# Varying an antibody Fv against a Burkholderia bacteriophage protein

The antibody covered a helical surface of its target, a bacteriophage protein from Burkholderia, where a cluster of positively charged side chains lay beside hydrophobic and acidic ones.

Target: MLTRDYVERELSHIQRMVAMLESDSGTKAYLPGAARVSCPSYWRGRIEALLSTPDMPRHARKISETLLVKIDGMEARFAARASARR

Starting Fv: VH: EVQLVESGGGLVQPGRSLRLSCTASGFTIIGKYLSWVRQAPGKGLEWVAEIFGGGNKTHTEYAESVKGRFTISRDDSKSIVYLQMNSLRTEDTALYYCTRGDVSSFGNIDDSEDYMDVWGKGTTVTVSS VL: DIQMTQSPSSVSASVGDRVTITCRASQSISNYLNWYQQKPGKAPKLLIYAASSLQSGVPSRFSGSGSGTDFTLTISSLQPEDFASYFCQQYYSDSYTFGGGTKVEME

Modelled complex:
Amino acid sequence: MLTRDYVERELSHIQRMVAMLESDSGTKAYLPGAARVSCPSYWRGRIEALLSTPDMPRHARKISETLLVKIDGMEARFAARASARR
Amino acid sequence: EVQLVESGGGLVQPGRSLRLSCTASGFTIIGKYLSWVRQAPGKGLEWVAEIFGGGNKTHTEYAESVKGRFTISRDDSKSIVYLQMNSLRTEDTALYYCTRGDVSSFGNIDDSEDYMDVWGKGTTVTVSS
Amino acid sequence: DIQMTQSPSSVSASVGDRVTITCRASQSISNYLNWYQQKPGKAPKLLIYAASSLQSGVPSRFSGSGSGTDFTLTISSLQPEDFASYFCQQYYSDSYTFGGGTKVEME
Repeated sequence: MLTRDYVERELSHIQRMVAMLESDSGTKAYLPGAARVSCPSYWRGRIEALLSTPDMPRHARKISETLLVKIDGMEARFAARASARR
Repeated sequence: EVQLVESGGGLVQPGRSLRLSCTASGFTIIGKYLSWVRQAPGKGLEWVAEIFGGGNKTHTEYAESVKGRFTISRDDSKSIVYLQMNSLRTEDTALYYCTRGDVSSFGNIDDSEDYMDVWGKGTTVTVSS
Repeated sequence: DIQMTQSPSSVSASVGDRVTITCRASQSISNYLNWYQQKPGKAPKLLIYAASSLQSGVPSRFSGSGSGTDFTLTISSLQPEDFASYFCQQYYSDSYTFGGGTKVEME
């Protein structure tokens, strides 16, 4: 269903947004009420949708998997900070 | 210093099994692609297998020549990647390298880099009667 | 698997010669092709990625061209340290495959 051009544009966009969240140290993204696009889990969902594409190029799959690991790390750090504030 | 050190090679008879180890130092293997590449004496390079993992997710790929006989795996706490080689054949005789892949994009997926940037010195597997 | 056919298997050349090595893929791989150099007893070293992009620290006498199925590595003026084996490698599919290699040796 998803075209190669769509996959490549979407992945490039996601990569830039995850890099922005990562450099921000990420505390705002995990607070209750944060904007959807500020939450790493929002970007996880979009990456997983791309990974369901049957014709996904190898390099796109590898970049997607690397991004998911980065998101895992951000979510763990942000959850720890949220718990400490409570 | 980034290093990959292979071990576990040796002389084995056809049909037997052998397990290779690749110990990584100077970086975490979590979130990285690690591969085995082999080179038969006087021959070219042949990619064998690749593994990626982080958290509870693991992705593996195999060359057709080894699919069903070889299994790549990892132990993140020890920073080790394994290659379990079953039903060995004389054609599996080679120097086995462990490699790390470098996968990157500079905001444009068409400019992606995917190449093996770190190589060990290899461990020799000889399959002979 | 995508098969990579590399030619010639060997070439005898002198310092200063222009050397051309070709690689053909069994299907289109776009520009997802690497070139490696390997000296005896050493692990391979990346020269070219994305068919034509020169890796940092690699001399400009090395160049790559091609797209789709036909690719070329060129050494414009062979130097003594360039006597080695050269391999193409596709990274388009989930299975990397290498060409059979080209040994460049002193005439």

All structures and binding effects were computed, not measured. Binder residues are labelled heavy or light, and all others belong to the target. Numbering is sequential along each chain.

Each trial began from the reference, the best design so far, and its mutations were carried forward only if predicted binding improved.

## Trial 1: threonine in place of heavy Ser105

In CDR-H3, heavy Ser105 hydrogen-bonded to Gln15. With threonine there, predicted affinity was neither appreciably raised nor lowered. The threonine rested against Gln15 and Ile63, so added packing may have offset the lost bond.

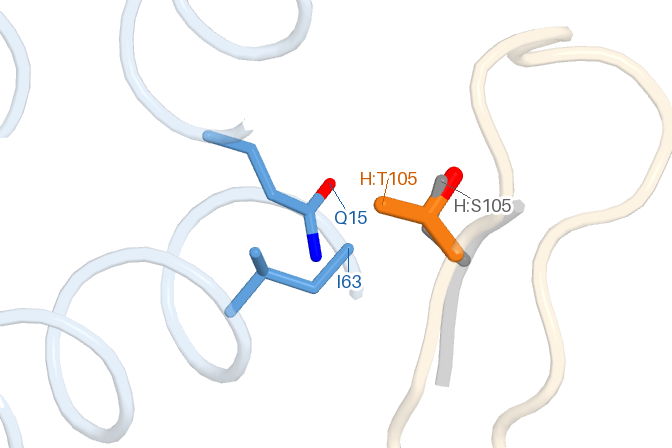
Threonine (orange) in place of heavy Ser105 (gray), with target Gln15 and Ile63 (blue). Dashes in these pictures mark polar contacts in a single prediction; a bond that most other predictions lack is treated as absent in the text.

## Trial 2: asparagine in place of light Ser93

Light Ser93, in CDR-L3, made a backbone hydrogen bond to Arg58. Predicted affinity for the asparagine variant stayed about the same. The bond persisted, probably because it depended little on the side chain.

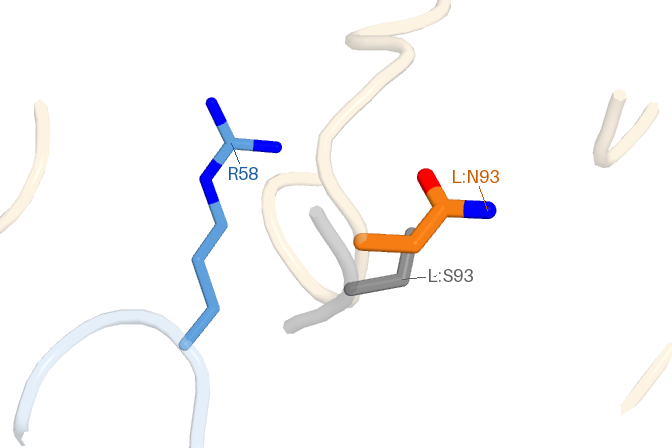
Asparagine in place of light Ser93, with target Arg58.

## Trial 3: alanine in place of heavy Gly107, phenylalanine in place of light Tyr96

Heavy Gly107 (CDR-H3) grazed Ser12 and Arg16, while light Tyr96 (CDR-L3) lay against Arg58 and hydrogen-bonded to it and Lys62. For the double variant, modelled affinity held steady. Alanine made no lasting contact, and phenylalanine kept only the packing, suggesting that the tyrosine hydroxyl was dispensable.

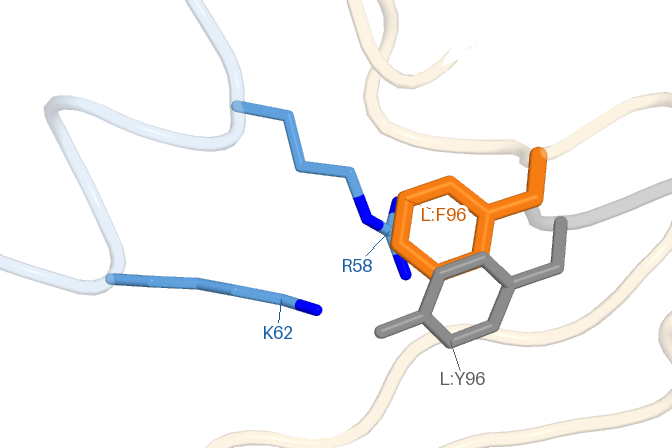
Phenylalanine in place of light Tyr96, with target Arg58 and Lys62.

## Trial 4: tyrosine in place of heavy Ser112

Heavy Ser112, in CDR-H3, sat against target His59. The tyrosine variant was a stronger predicted binder and became the reference. Its ring kept the His59 contact and also reached Ile63, probably covering hydrophobic surface that serine was too short to bury.

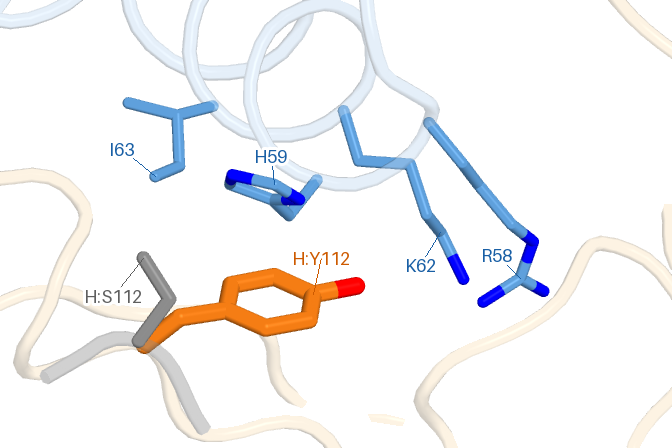
Tyrosine in place of heavy Ser112, with target Arg58, His59, Lys62 and Ile63.

## Trial 5: valine in place of heavy Gly54

Heavy Gly54, in CDR-H2, only brushed Val69. When the binder carried valine there, its computed affinity rose, and the mutation was kept. Valine settled against Val69, plausibly giving that nonpolar side chain a partner where glycine had offered none.

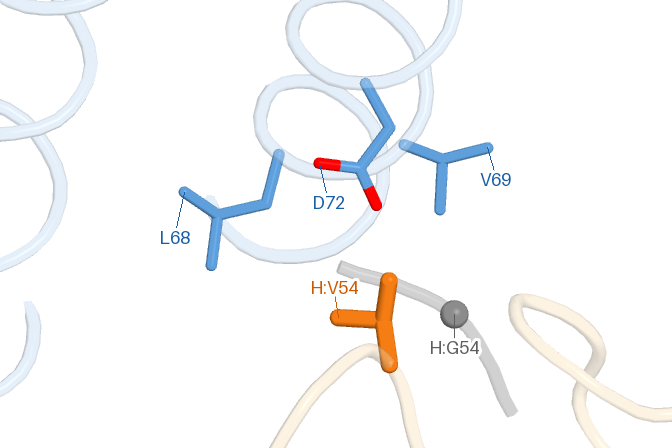
Valine in place of heavy Gly54, with target Leu68, Val69 and Asp72.

## Trial 6: glutamine in place of heavy Phe106, arginine in place of light Tyr91

Heavy Phe106 (CDR-H3) had marginal contact with Gln15, as did light Tyr91 (CDR-L3) with Arg58. The variant was predicted to bind less strongly than the reference. Glutamine found no steady partner, and arginine brought a positive charge near Lys62. Repulsion may have contributed, as may the loss of either ring, but neither mutation was tested alone.

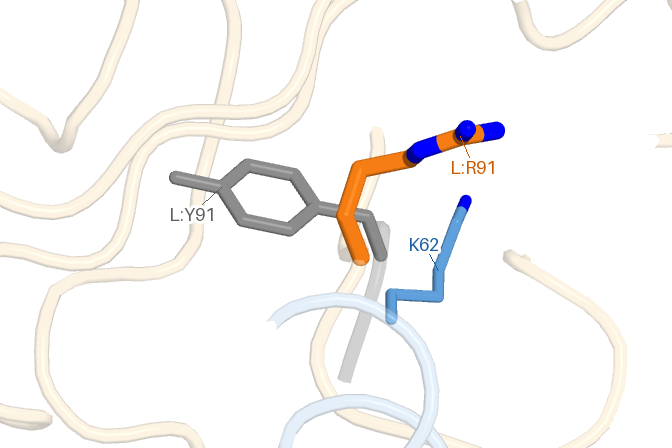
Arginine in place of light Tyr91, with target Lys62.

## Trial 7: serine in place of heavy Tyr112

Heavy Tyr112 now lay against target His59, Lys62 and Ile63. With serine restored, predicted affinity was sharply lowered relative to the reference. The binder could no longer be placed reliably on the target, leaving no contacts to interpret. The result supported an anchoring role for the ring, though why the loss exceeded the earlier gain was unclear.

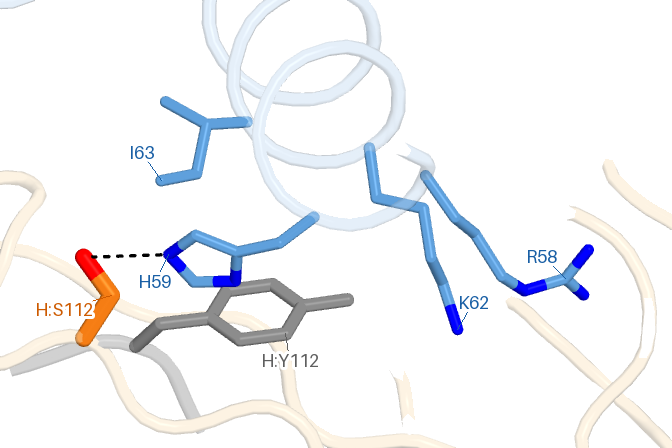
Serine in place of heavy Tyr112, with target Arg58, His59, Lys62 and Ile63.

## Trial 8: aspartate in place of heavy Gly107

In this reference, heavy Gly107 made backbone hydrogen bonds to Ser12 and Gln15. Predicted affinity for the aspartate variant was essentially unchanged. Aspartate only skimmed Gln15, but heavy Phe106 gained a backbone bond to that residue, perhaps compensating.

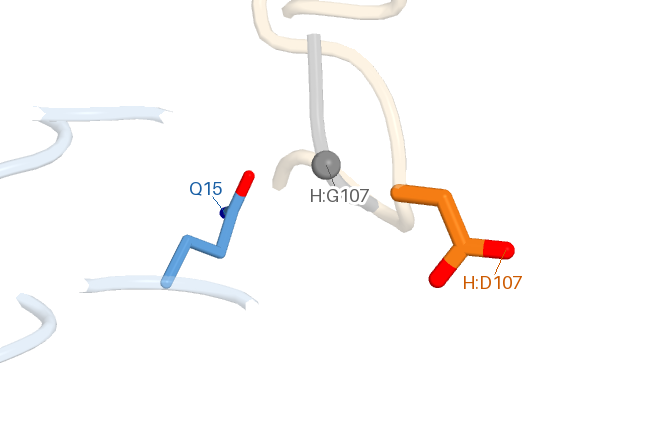
Aspartate in place of heavy Gly107, with target Gln15.

## Trial 9: tyrosine in place of heavy Lys57, leucine in place of light Tyr96

Heavy Lys57 (CDR-H2) scarcely reached Glu48, while light Tyr96 still engaged Arg58 and Lys62. For the double variant, modelled affinity improved, and both mutations entered the reference.

The new tyrosine lay across Leu51, Glu65 and Leu68 and hydrogen-bonded to Glu65. The new leucine stayed against Arg58 without the former hydrogen bonds. A ring bearing a hydroxyl suits a mixed nonpolar and acidic patch, but the gain could not be assigned to either mutation alone.

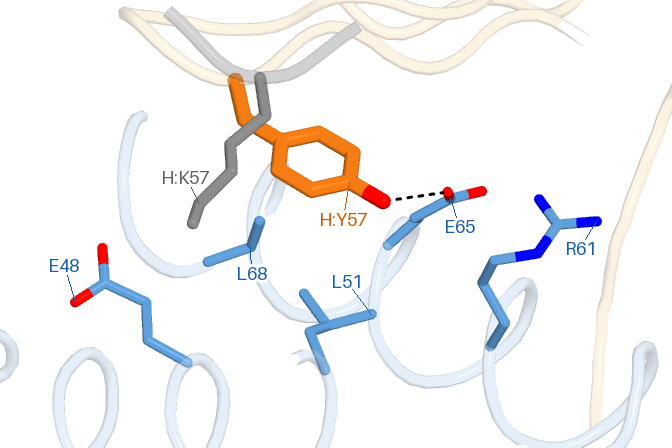
Tyrosine in place of heavy Lys57, with target Glu48, Leu51, Arg61, Glu65 and Leu68.

## Trial 10: valine in place of heavy Ile109

Heavy Ile109, in CDR-H3, nestled among target Glu8, Leu11, His59 and Ile63. The valine variant was predicted to be an equally effective binder. The shorter side chain retained only His59 and Ile63, suggesting that the other contacts added little.

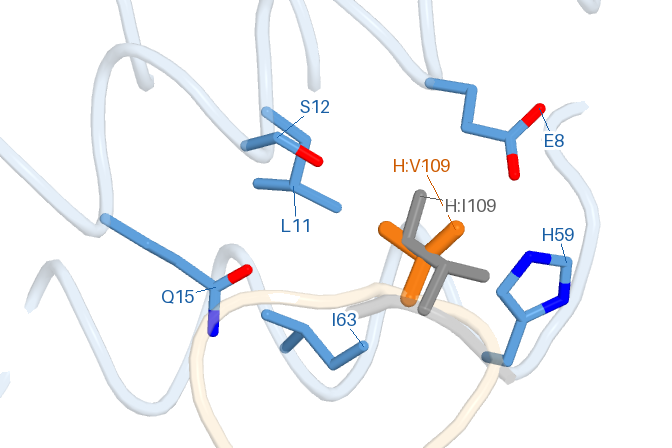
Valine in place of heavy Ile109, with target Glu8, Leu11, Ser12, Gln15, His59 and Ile63.

## Trial 11: tryptophan in place of heavy Glu50

Heavy Glu50, in CDR-H2, formed salt bridges with Arg58 and Lys62. When the binder carried tryptophan there, its expected affinity fell. The ring merely grazed Arg61, and both bridges disappeared, along with one between heavy Glu61 and target Arg61. A bulky, neutral side chain probably could not replace the charge pairing.

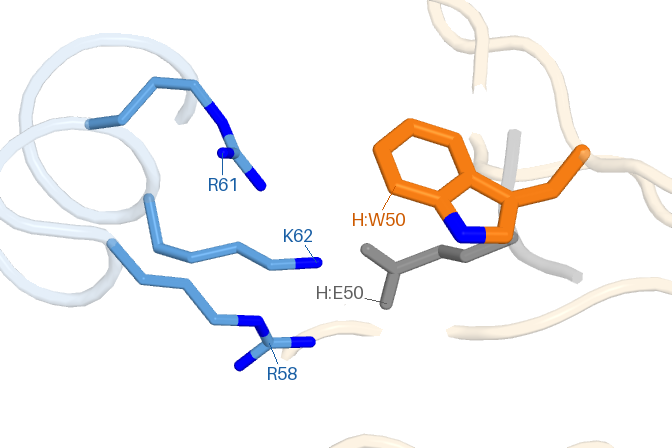
Tryptophan in place of heavy Glu50, with target Arg58, Arg61 and Lys62.

## Trial 12: isoleucine in place of heavy Val103

Heavy Val103, in CDR-H3, leaned on Lys62 and Thr66. The isoleucine variant was predicted to bind about as strongly as the reference. It met the same residues, so the extra carbon apparently fitted without adding much.

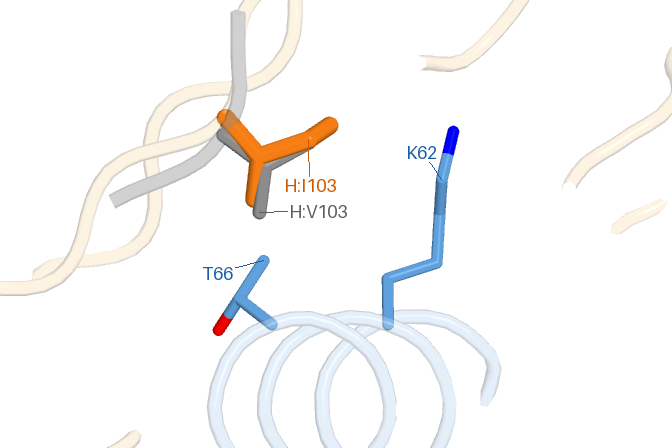
Isoleucine in place of heavy Val103, with target Lys62 and Thr66.

## Trial 13: glutamate in place of heavy Tyr57, valine in place of light Tyr32

Heavy Tyr57 covered Leu51, Glu65 and Leu68, and light Tyr32 (CDR-L1) rested on target His59. With both replaced, predicted affinity was greatly lowered. Glutamate lost the ring's contacts and sat near the similarly charged Glu48, while valine made no stable contact. Lost packing and repulsion were plausible causes, with each mutation's share unknown.

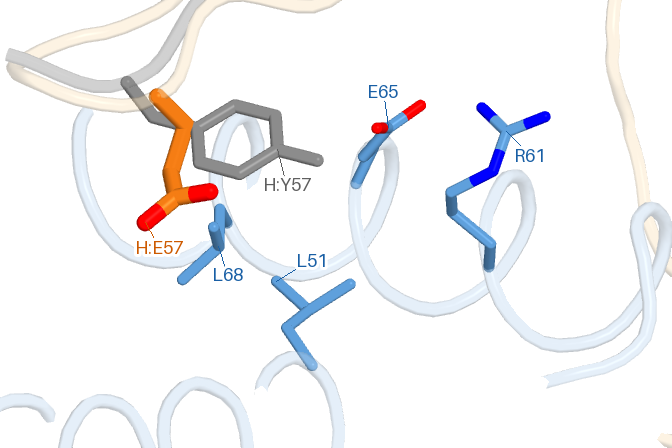
Glutamate in place of heavy Tyr57, with target Leu51, Arg61, Glu65 and Leu68.

## Trial 14: phenylalanine in place of light Tyr32

The ring of light Tyr32 bordered target His59. Predicted affinity for the phenylalanine variant stayed about the same. The contact survived, suggesting that it needed no hydroxyl.

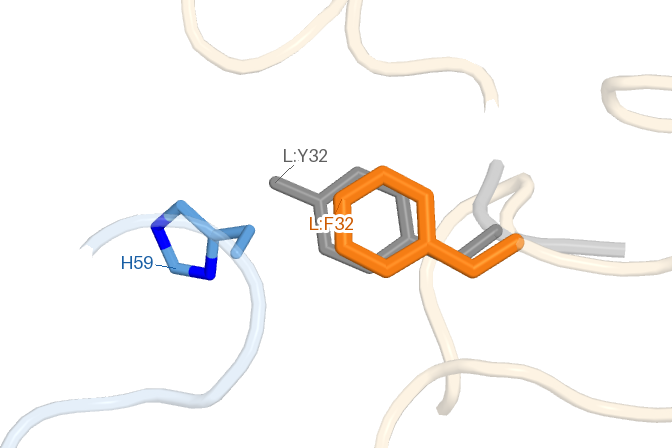
Phenylalanine in place of light Tyr32, with target His59.

## Trial 15: asparagine in place of light Asp94

Light Asp94, in CDR-L3, formed salt bridges with Arg58 and Arg61. For the asparagine variant, computed affinity held steady. The neutral amide hydrogen-bonded to both arginines, which apparently sufficed.

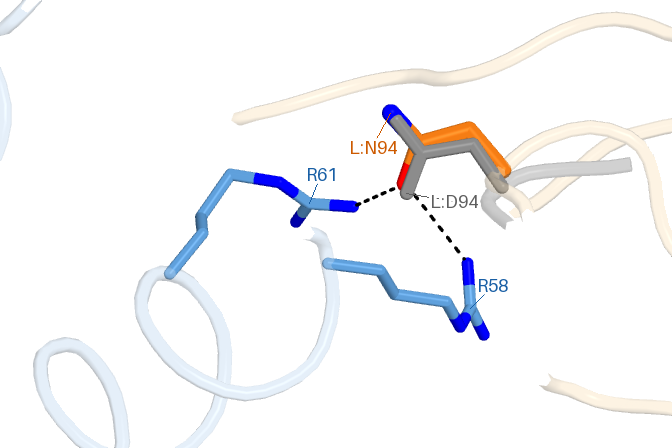
Asparagine in place of light Asp94, with target Arg58 and Arg61.

## The final design

The best design carried valine in place of heavy Gly54, tyrosine in place of both heavy Lys57 and heavy Ser112, and leucine in place of light Tyr96. Its predicted binding was far better than that of the starting Fv, with moderate confidence in the modelled interface.

Final Fv: VH: EVQLVESGGGLVQPGRSLRLSCTASGFTIIGKYLSWVRQAPGKGLEWVAEIFGVGNYTHTEYAESVKGRFTISRDDSKSIVYLQMNSLRTEDTALYYCTRGDVSSFGNIDDYEDYMDVWGKGTTVTVSS VL: DIQMTQSPSSVSASVGDRVTITCRASQSISNYLNWYQQKPGKAPKLLIYAASSLQSGVPSRFSGSGSGTDFTLTISSLQPEDFASYFCQQYYSDSLTFGGGTKVEME

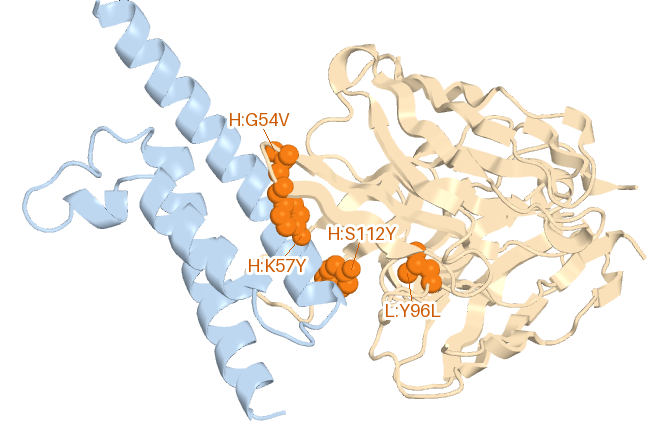
The final complex, with the target pale blue, the binder pale orange and the mutated side chains as orange spheres.

## What the predictions favored

The predictions favored covering the target's nonpolar surface, most clearly with heavy Tyr112 against His59 and Ile63 and with heavy Val54 against Val69. Heavy Tyr57, over Leu51, Glu65 and Leu68, fitted that pattern, although its evidence came only from paired mutations.

They also favored an acid at heavy position 50, facing Arg58 and Lys62. Heavy Asp114 bridged the same pair, and heavy Tyr33 and heavy Phe52 lined Glu65, but these were never varied. There was latitude for valine or isoleucine at heavy positions 103 and 109, tyrosine or phenylalanine at light 32, and aspartate or asparagine at light 94.

The predictions argued against shrinking heavy Tyr112 to serine or trading heavy Glu50 for neutral bulk. More tentatively, they disfavored placing like charges together, as with an acid at heavy 57 near Glu48 or a base at light 91 near Lys62.